User: The target is a bacterial DUF2249 domain-containing protein: MEVDVRDVEPKDRLETILGAYRVLRAGATLRLTVDHDPSCMYYMLSATEPEGSFTFRKVDDGPEVWSAEVTRR
The starting binder is a nanobody: QVQLQESGGGTVQPGGSLKLSCSAAPEDISSFSNMGWFRQAPGQEREFVAGIYVRGNVTYYADSVKGRFTISRDNAMNAVYLQMNSVKAEDTAVYYCAAAFFGSDSSGSDWYQYWGQGTQVTVSS

Predicted starting complex, target first:
């Protein structure tokens, strides 16, 4: 599943990402495209989701494209 | 009490098109964070099809339907739609509309709190 939030207002990004993340089956992956370092999304998910319930991997490190993969365990 | 009602199901030929509708009452759909469509074929687990962040315009799709199905909303009609194009035999299922509030409890439960009764879509030649 792929979600691009670069055109999403910052205040709406968490609810958008959580909506997509929480429909994932175990072992499924969400690919996020963002406009800055995706580490912020890792910290936000870590604060809202149970410890160890997902894995997070940066895919593109910028400066032109920033993306990450979130895999639901 | 939120009630979701699907409509528009039926029989369609492979390669054909069908439009599903989901109306909500008494709540405005703008009061939810996300709405979506799920489907369940006999003997299968319910699977995600398409979702929309209803306080914005962000849509997201299961890989199996991306490019063929389009989710949309109409706040004036208080409805969400699923346009199904280029349908295939594997699209045969009961289709459910669902809605969620942001901040609901997600511990061991489905974060979509409200569900319709389902509408049957059958793809057959």
């Amino acid at each position: 599943m792929e979600v691009d939030v670069r055109d999403v207002e910052p205040k709406d990004r968490l609810e958008t990402i959580l909506g997509a993340y929480r429909v994932l089956r175990a072992g499924a992956t969400l690919r996020l495209t963002v406009d800055h370092d995706p580490s912020c999304m890792y910290y936000m998910l870590s604060a809202t989701e149970p410890e160890g319930s997902f894995t997070f991997r940066k895919v593109d490190d910028g400066p032109e494209v920033w993306s990450a993969e979130v895999t639901r365990r | 009490q939120v009630q979701l009602q699907e409509s528009g199901g039926g029989t369609v030929q492979p390669g054909g098109s069908l439009k599903l509708s989901c109306s909500a009452a008494p709540e405005d759909i703008s009061s939810f964070s996300n709405m979506g469509w799920f489907r369940q074929a006999p003997g299968q687990e319910r699977e995600f099809v398409a979702g929309i962040y209803v306080r914005g315009n962000v849509t997201y799709y299961a890989d199996s339907v991306k490019g063929r199905f389009t989710i949309s909303r109409d706040n004036a009609m208080n409805a969400v739609y699923l346009q199904m194009n280029s349908v295939k035999a594997e699209d045969t299922a009961v289709y459910y509309c669902a809605a969620a509030f942001f901040g609901s409890d997600s511990s061991g439960s489905d974060w979509y709190q409200y569900w319709g009764q389902g509408t049957q879509v059958t793809v057959s030649s």
Where do they meet, numbering each chain sequentially?

Advisor: The nanobody covers the target's helical face around E15, G19 and V23, plus the strand beginning at M1, using its three CDR loops and some framework. All structures and outcomes here come from prediction, not from experiment.

User: Binder Y60 lies against target M1, G19 and A20, F102 against L14, E15 and L18, and S106 grazes R22. Verdict on Y60R+F102Y+S106T?

Advisor: Predicted to be detrimental. The model cannot place this design reliably. Arginine may suit the nonpolar patch under position 60 poorly, but the mutations cannot be separated. The starting nanobody remains the parent sequence.

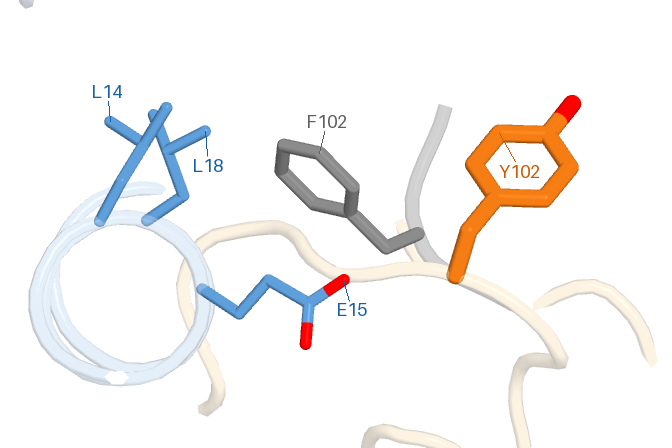
F102Y overlaid on the parent's pose near target L14, E15 and L18, with the old side chain gray, the new one orange and target residues blue. In every panel, a dashed line is a polar contact in that particular model; the text goes by what most predictions agree on, which may be fewer bonds.

User: Judge Y60F+S106Y, which replaces the same tyrosine and serine: does binding drop?

Advisor: Yes, predicted binding drops, and the pose is uncertain. Either the missing hydroxyl at 60 or the added bulk beside target R22 could be responsible.

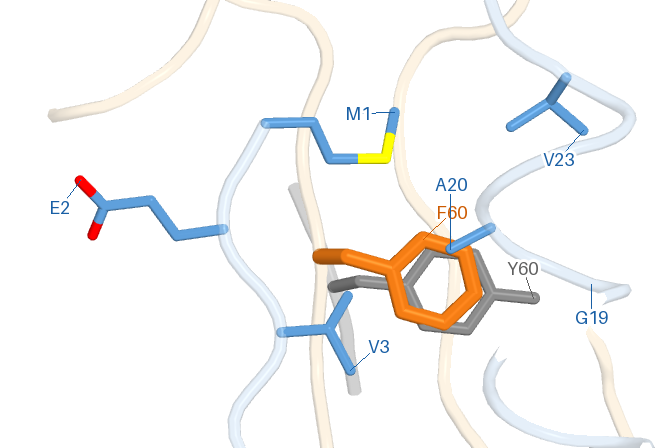
Y60F near target M1, V3, G19 and A20.

User: N34 in CDR1 hydrogen-bonds to the backbone of target E15. Is N34L a gain or a loss?

Advisor: A predicted loss, with no dependable pose. Leucine's side chain cannot make that bond, which this parent sequence seems to need.

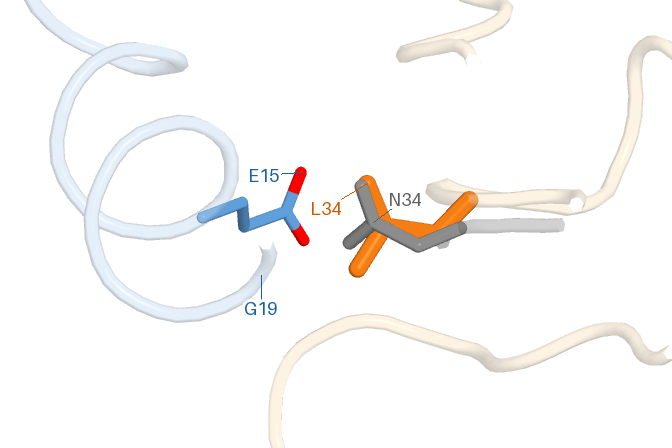
N34L beside target E15 and G19.

User: Y112 in CDR3 rests on target V23. Would I regret ordering Y112N?

Advisor: No, it improves predicted binding. N112 makes no lasting contact, but binder N34 and F102 now reach target G19, and F102 trades E15 for R22. The smaller residue may let its neighbors settle differently. Y112N enters the parent sequence.

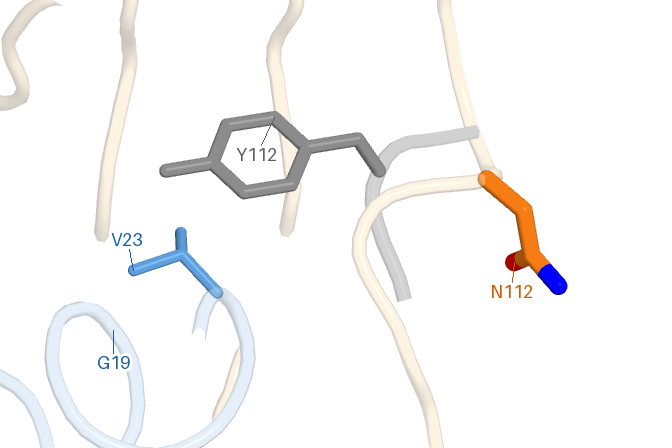
Y112N near target G19 and V23.

User: The backbone of S109 bonds to target R22. W111 bonds to the backbone of target G19 and covers G19, R22 and V23. Does S109Y+W111I tighten or loosen the complex?

Advisor: It loosens the modelled complex. Y109 finds target L14 and L18, but I111 keeps only R22, and binder D110 loses a salt bridge to target R72. Reduced coverage of the helix is a plausible cause.

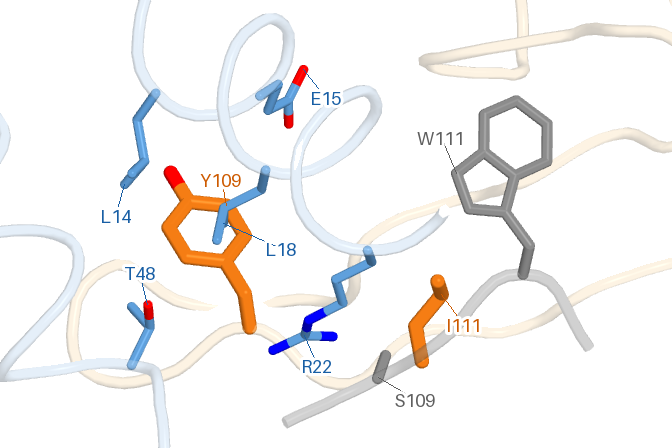
S109Y+W111I near target L14, L18 and R22, with the old binder overlaid on the new pose.

User: Y60 now touches target M1, V3, G19 and A20, and S109 has its bond to R22. Does Y60W+S109Y give better affinity than the parent sequence?

Advisor: Yes, better predicted affinity, with a shifted pose. W60 spans target M1, V3, T16 and A20, while Y109 lies along E15, L18 and G19 and retains the backbone bond. Binder S33 and N34 gain hydrogen bonds to target E15 and T16, respectively, although Y53 lets go of E15. The larger side chains probably bury more surface, but neither earns credit alone. Both are carried forward.

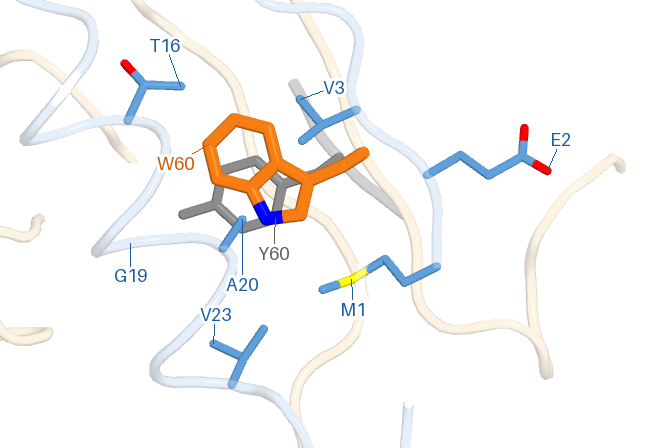
Y60W among target M1, V3, T16 and A20.

User: R55 in CDR2 forms a salt bridge with target D12, close to the like charge of K11. Verdict on R55K?

Advisor: Neutral in the prediction. Lysine keeps both the bridge and the unfavorable neighbor, so either positive residue seems to serve. The parent sequence retains arginine.

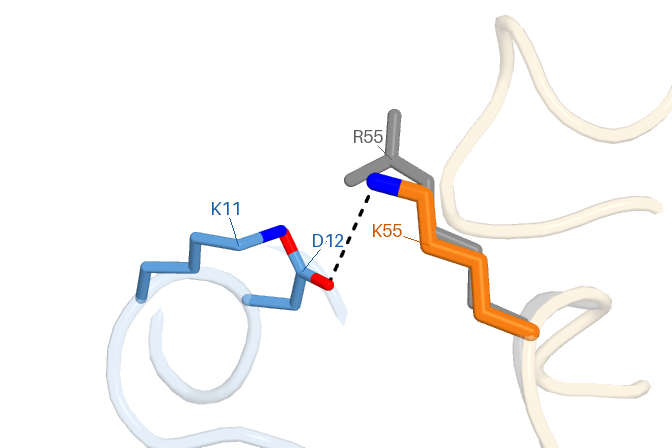
R55K beside target K11 and D12.

User: W111 covers target G19 and V23 and bonds to the G19 backbone. Judge W111I alone: does binding drop?

Advisor: Yes, predicted binding drops sharply, and no reliable pose emerges. Isoleucine lacks the indole's breadth and its NH donor, and in this parent sequence apparently nothing compensates.

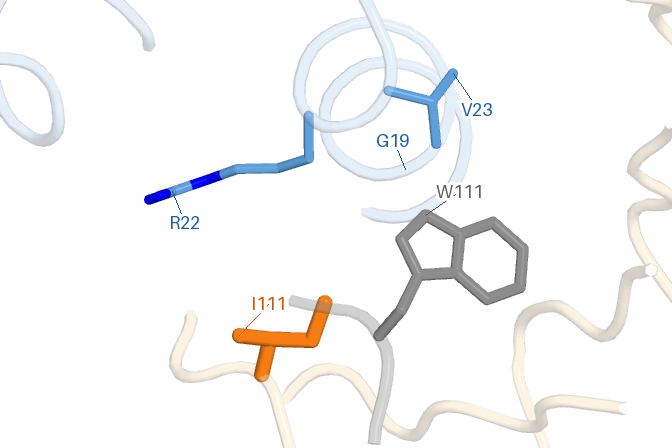
W111I overlaid on the parent's pose near target G19, R22 and V23.

User: V54 in CDR2 has no consistent contact with the target. Is V54L a gain or a loss?

Advisor: A large predicted loss. L54 also stays off the target, so direct contacts do not explain it. Binder Y53 moves onto target E15 and T16 while S33 and N34 lose their bonds there, suggesting that position 54 shapes the surrounding loops.

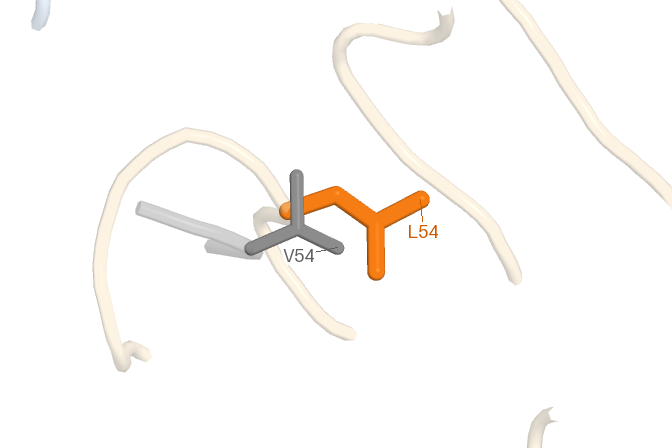
V54L, with no target residue close enough to draw.

User: W60 sits against target M1, V3, T16 and A20. Would I regret ordering W60K?

Advisor: Probably; predicted binding gets much worse, and the model finds no convincing placement. A slender, charged side chain is likely a poor cover for this largely nonpolar patch between strand and helix.

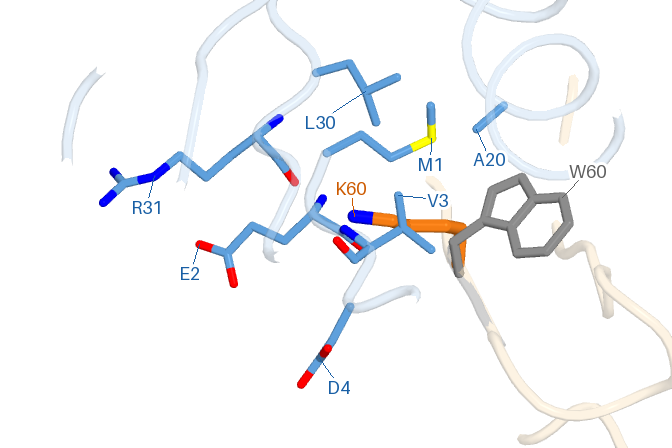
W60K overlaid on the parent's pose near target M1, V3 and A20.

User: Y53 touches target V8 and D12 and hydrogen-bonds to D12 and the E9 backbone. F102 touches E15, and Y109 runs from E15 to R22. Does Y53I+F102I+Y109R tighten or loosen the complex?

Advisor: It greatly loosens the modelled complex, leaving the pose unresolved. Aromatic surface disappears at all three positions, along with Y53's hydroxyl, so no single culprit stands out.

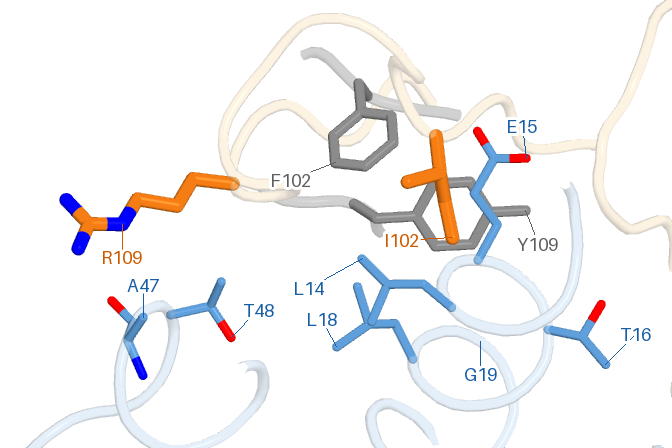
Y109R and F102I overlaid on the parent's pose near target E15, L18 and G19.

User: Y53 has those same contacts, V58 touches target D7 and V8, and F101 makes no regular contact. Does Y53F+V58T+F101T give better affinity?

Advisor: No, poorer predicted affinity. F53 still touches target D12 but makes no hydrogen bonds, T58 meets V8 and T16, and T101 stays clear. Binder N34 also loses target T16. The missing hydroxyl is a reasonable suspect, though it is not isolated.

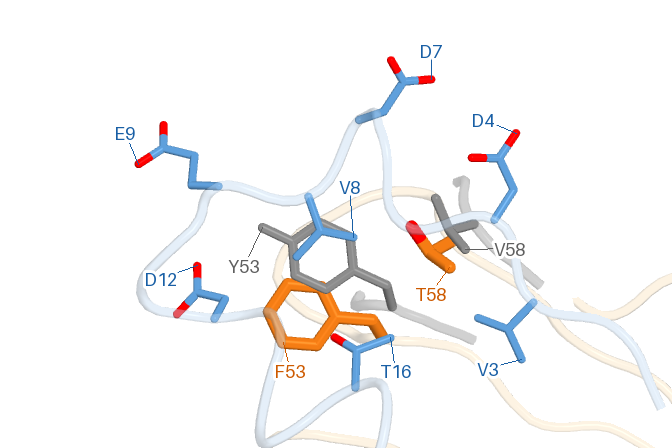
Y53F+V58T near target D7, V8, E9, D12 and T16.

User: R55 pairs with target D12, next to K11. Verdict on R55W?

Advisor: Strongly detrimental in the prediction, with no trustworthy pose. Since lysine is tolerated, the likely problem is losing the positive charge beside target D12, perhaps compounded by tryptophan's bulk.

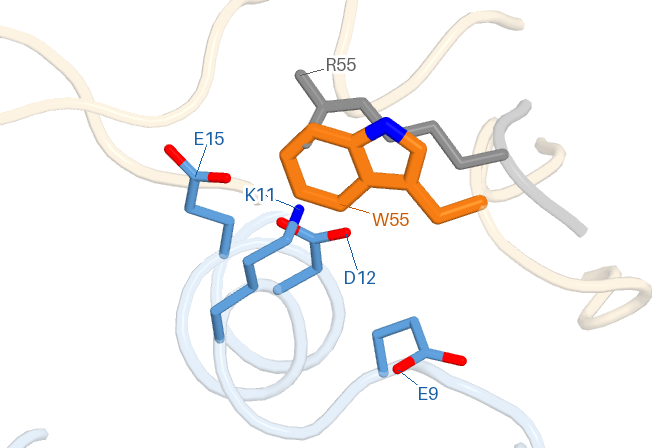
R55W overlaid on the parent's pose near target E9, K11, D12 and E15.

User: Y53 bonds to target E9 and D12, W60 covers the patch around M1, and D110 forms a salt bridge with R22. Judge Y53M+W60T+D110E: does binding drop?

Advisor: Yes, predicted binding drops steeply, and the model cannot settle on an arrangement. Glutamate preserves the charge, so losing the CDR2 aromatics seems the likelier cause.

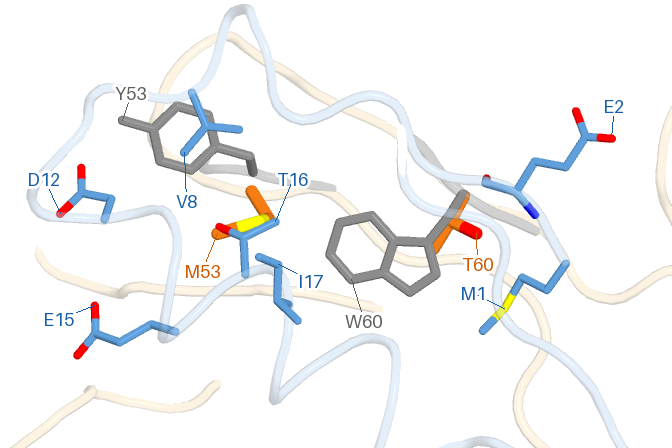
W60T and Y53M overlaid on the parent's pose near target M1, V8, D12 and T16.

User: N34 now touches and hydrogen-bonds to target T16, while W111 holds G19 and V23. Is N34L+W111I a gain or a loss?

Advisor: A large predicted loss, without a credible pose. Both side chains give up hydrogen bonding to the helix, and leucine does not rescue the poor result of W111I alone.

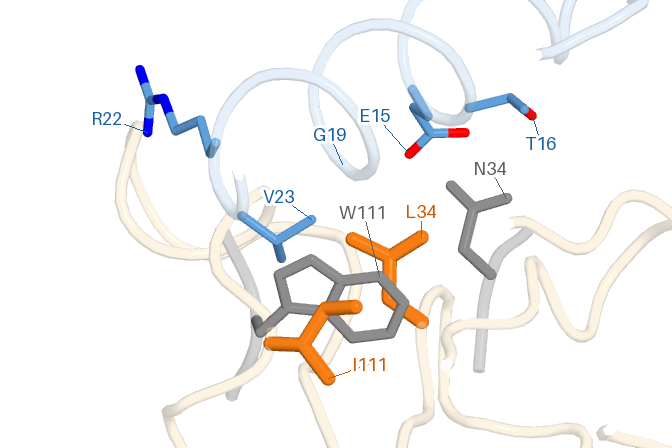
W111I+N34L near target E15, T16, G19 and V23.

User: T59 has no persistent target contact, and F102 leans on target E15. Would I regret ordering T59P+F102V?

Advisor: Probably; predicted binding gets worse. The pose shifts, V102 meets target L18, and binder N34 loses target T16. P59 remains out of contact, but could strain the backbone beside W60; the smaller residue at 102 could also be responsible.

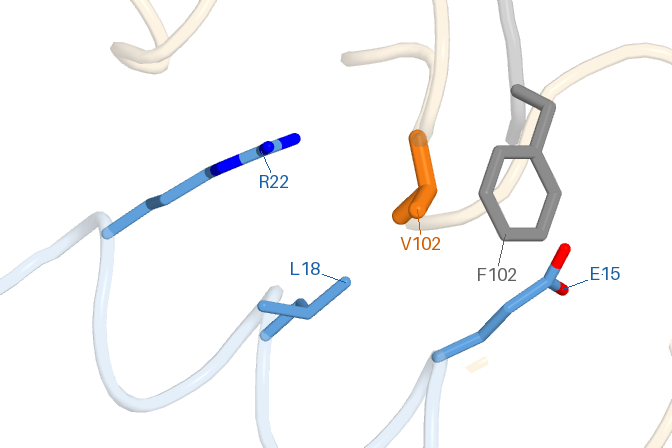
F102V near target E15, L18 and R22.

User: V58 contacts target D7 and V8, and F102 contacts E15. Does V58S+F102G tighten or loosen the complex?

Advisor: It loosens the modelled complex. In a shifted pose, binder S58 bonds to target T16 and the G103 backbone to E15, but G102 only brushes E15 and N34 leaves T16. The new hydrogen bonds apparently do not repay the lost nonpolar bulk.

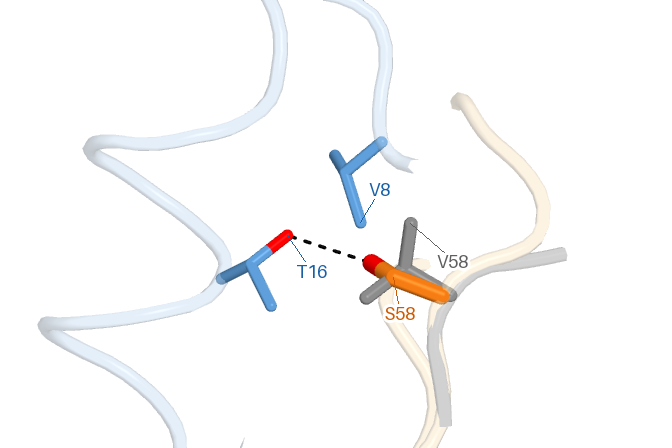
V58S near target V8 and T16, with the old binder overlaid on the new pose.

User: N34 bonds to target T16, W111 holds G19 and V23, and N112 has no stable contact. Does N34L+W111I+N112Y give better affinity?

Advisor: Yes, better predicted affinity. L34 rests on target T16, I111 on L18 and G19, and Y112 skims G19 and V23. Binder D63 gains a bond to the target's M1 backbone and F102 reaches D12, while S33 and Y109 leave E15. N34L+W111I fares badly without N112Y, so the restored tyrosine makes the difference in this combination, perhaps by occupying space the tryptophan vacates. Its light contacts alone hardly explain that. All three mutations enter the parent sequence.

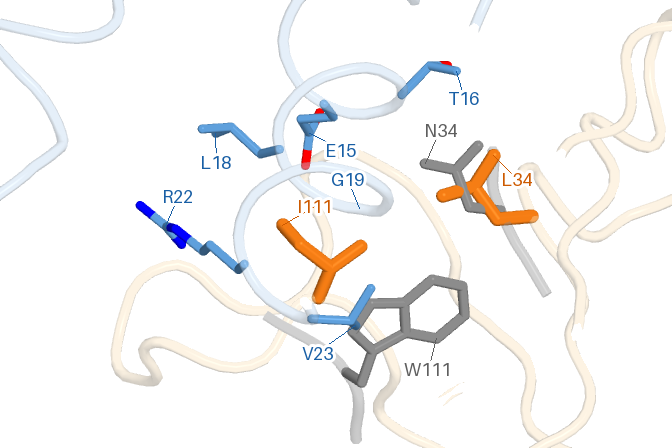
W111I+N34L near target T16, L18, G19 and V23.

User: W60 covers target M1, V3, T16 and A20. Y109 now touches and bonds to R22 and E49, and I111 touches L18 and G19. Verdict on W60Y+Y109A+I111W?

Advisor: Strongly detrimental in the prediction. W111 spreads across target E15, L18, G19 and R22, but A109 loses E49 and only grazes R22, and neither Y60 nor L34 reaches T16. Those losses plausibly outweigh the broader contact at 111.

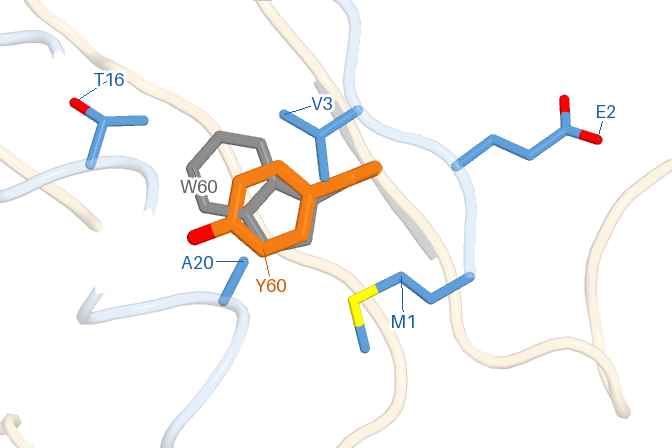
W60Y near target M1, V3, T16 and A20.

User: Which design is best overall?

Advisor: The one carrying N34L+Y60W+S109Y+W111I, with position 112 back to its original tyrosine. Its predicted binding is far better than the start's, although confidence in the interface is only moderate.
Its sequence is: QVQLQESGGGTVQPGGSLKLSCSAAPEDISSFSLMGWFRQAPGQEREFVAGIYVRGNVTWYADSVKGRFTISRDNAMNAVYLQMNSVKAEDTAVYYCAAAFFGSDSSGYDIYQYWGQGTQVTVSS

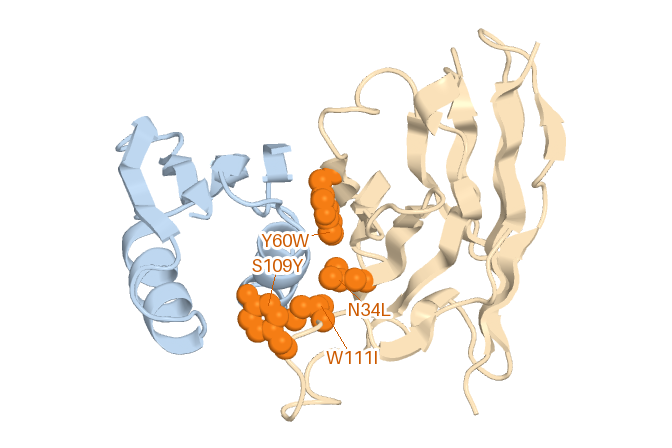
The final complex, with the target pale blue, the binder pale orange and side chains that differ from the start as orange spheres.

User: What does this target want from a binder?

Advisor: The predictions favor broad coverage of the helix and neighboring strand, edged by polar partners. On the binder, that means tryptophan at 60 over target M1, V3, T16 and A20, and tyrosine at 109 against R22 and E49. Beside target D12, they favor tyrosine at 53 and arginine or lysine at 55. Valine at 58 and phenylalanine at 102 are worth keeping, although they are only ever changed alongside other positions. In the framework, F38 and F48 meet target V23, while E47 and K66 pair with target R25 and E2.

Binder positions 34, 111 and 112 are best chosen together: asparagine, tryptophan and asparagine make one favored set, and leucine, isoleucine and tyrosine a better one. The predictions argue against lysine at 60, tryptophan at 55, leucine at 54 despite its distance from the target, and stripping several aromatic contacts at once.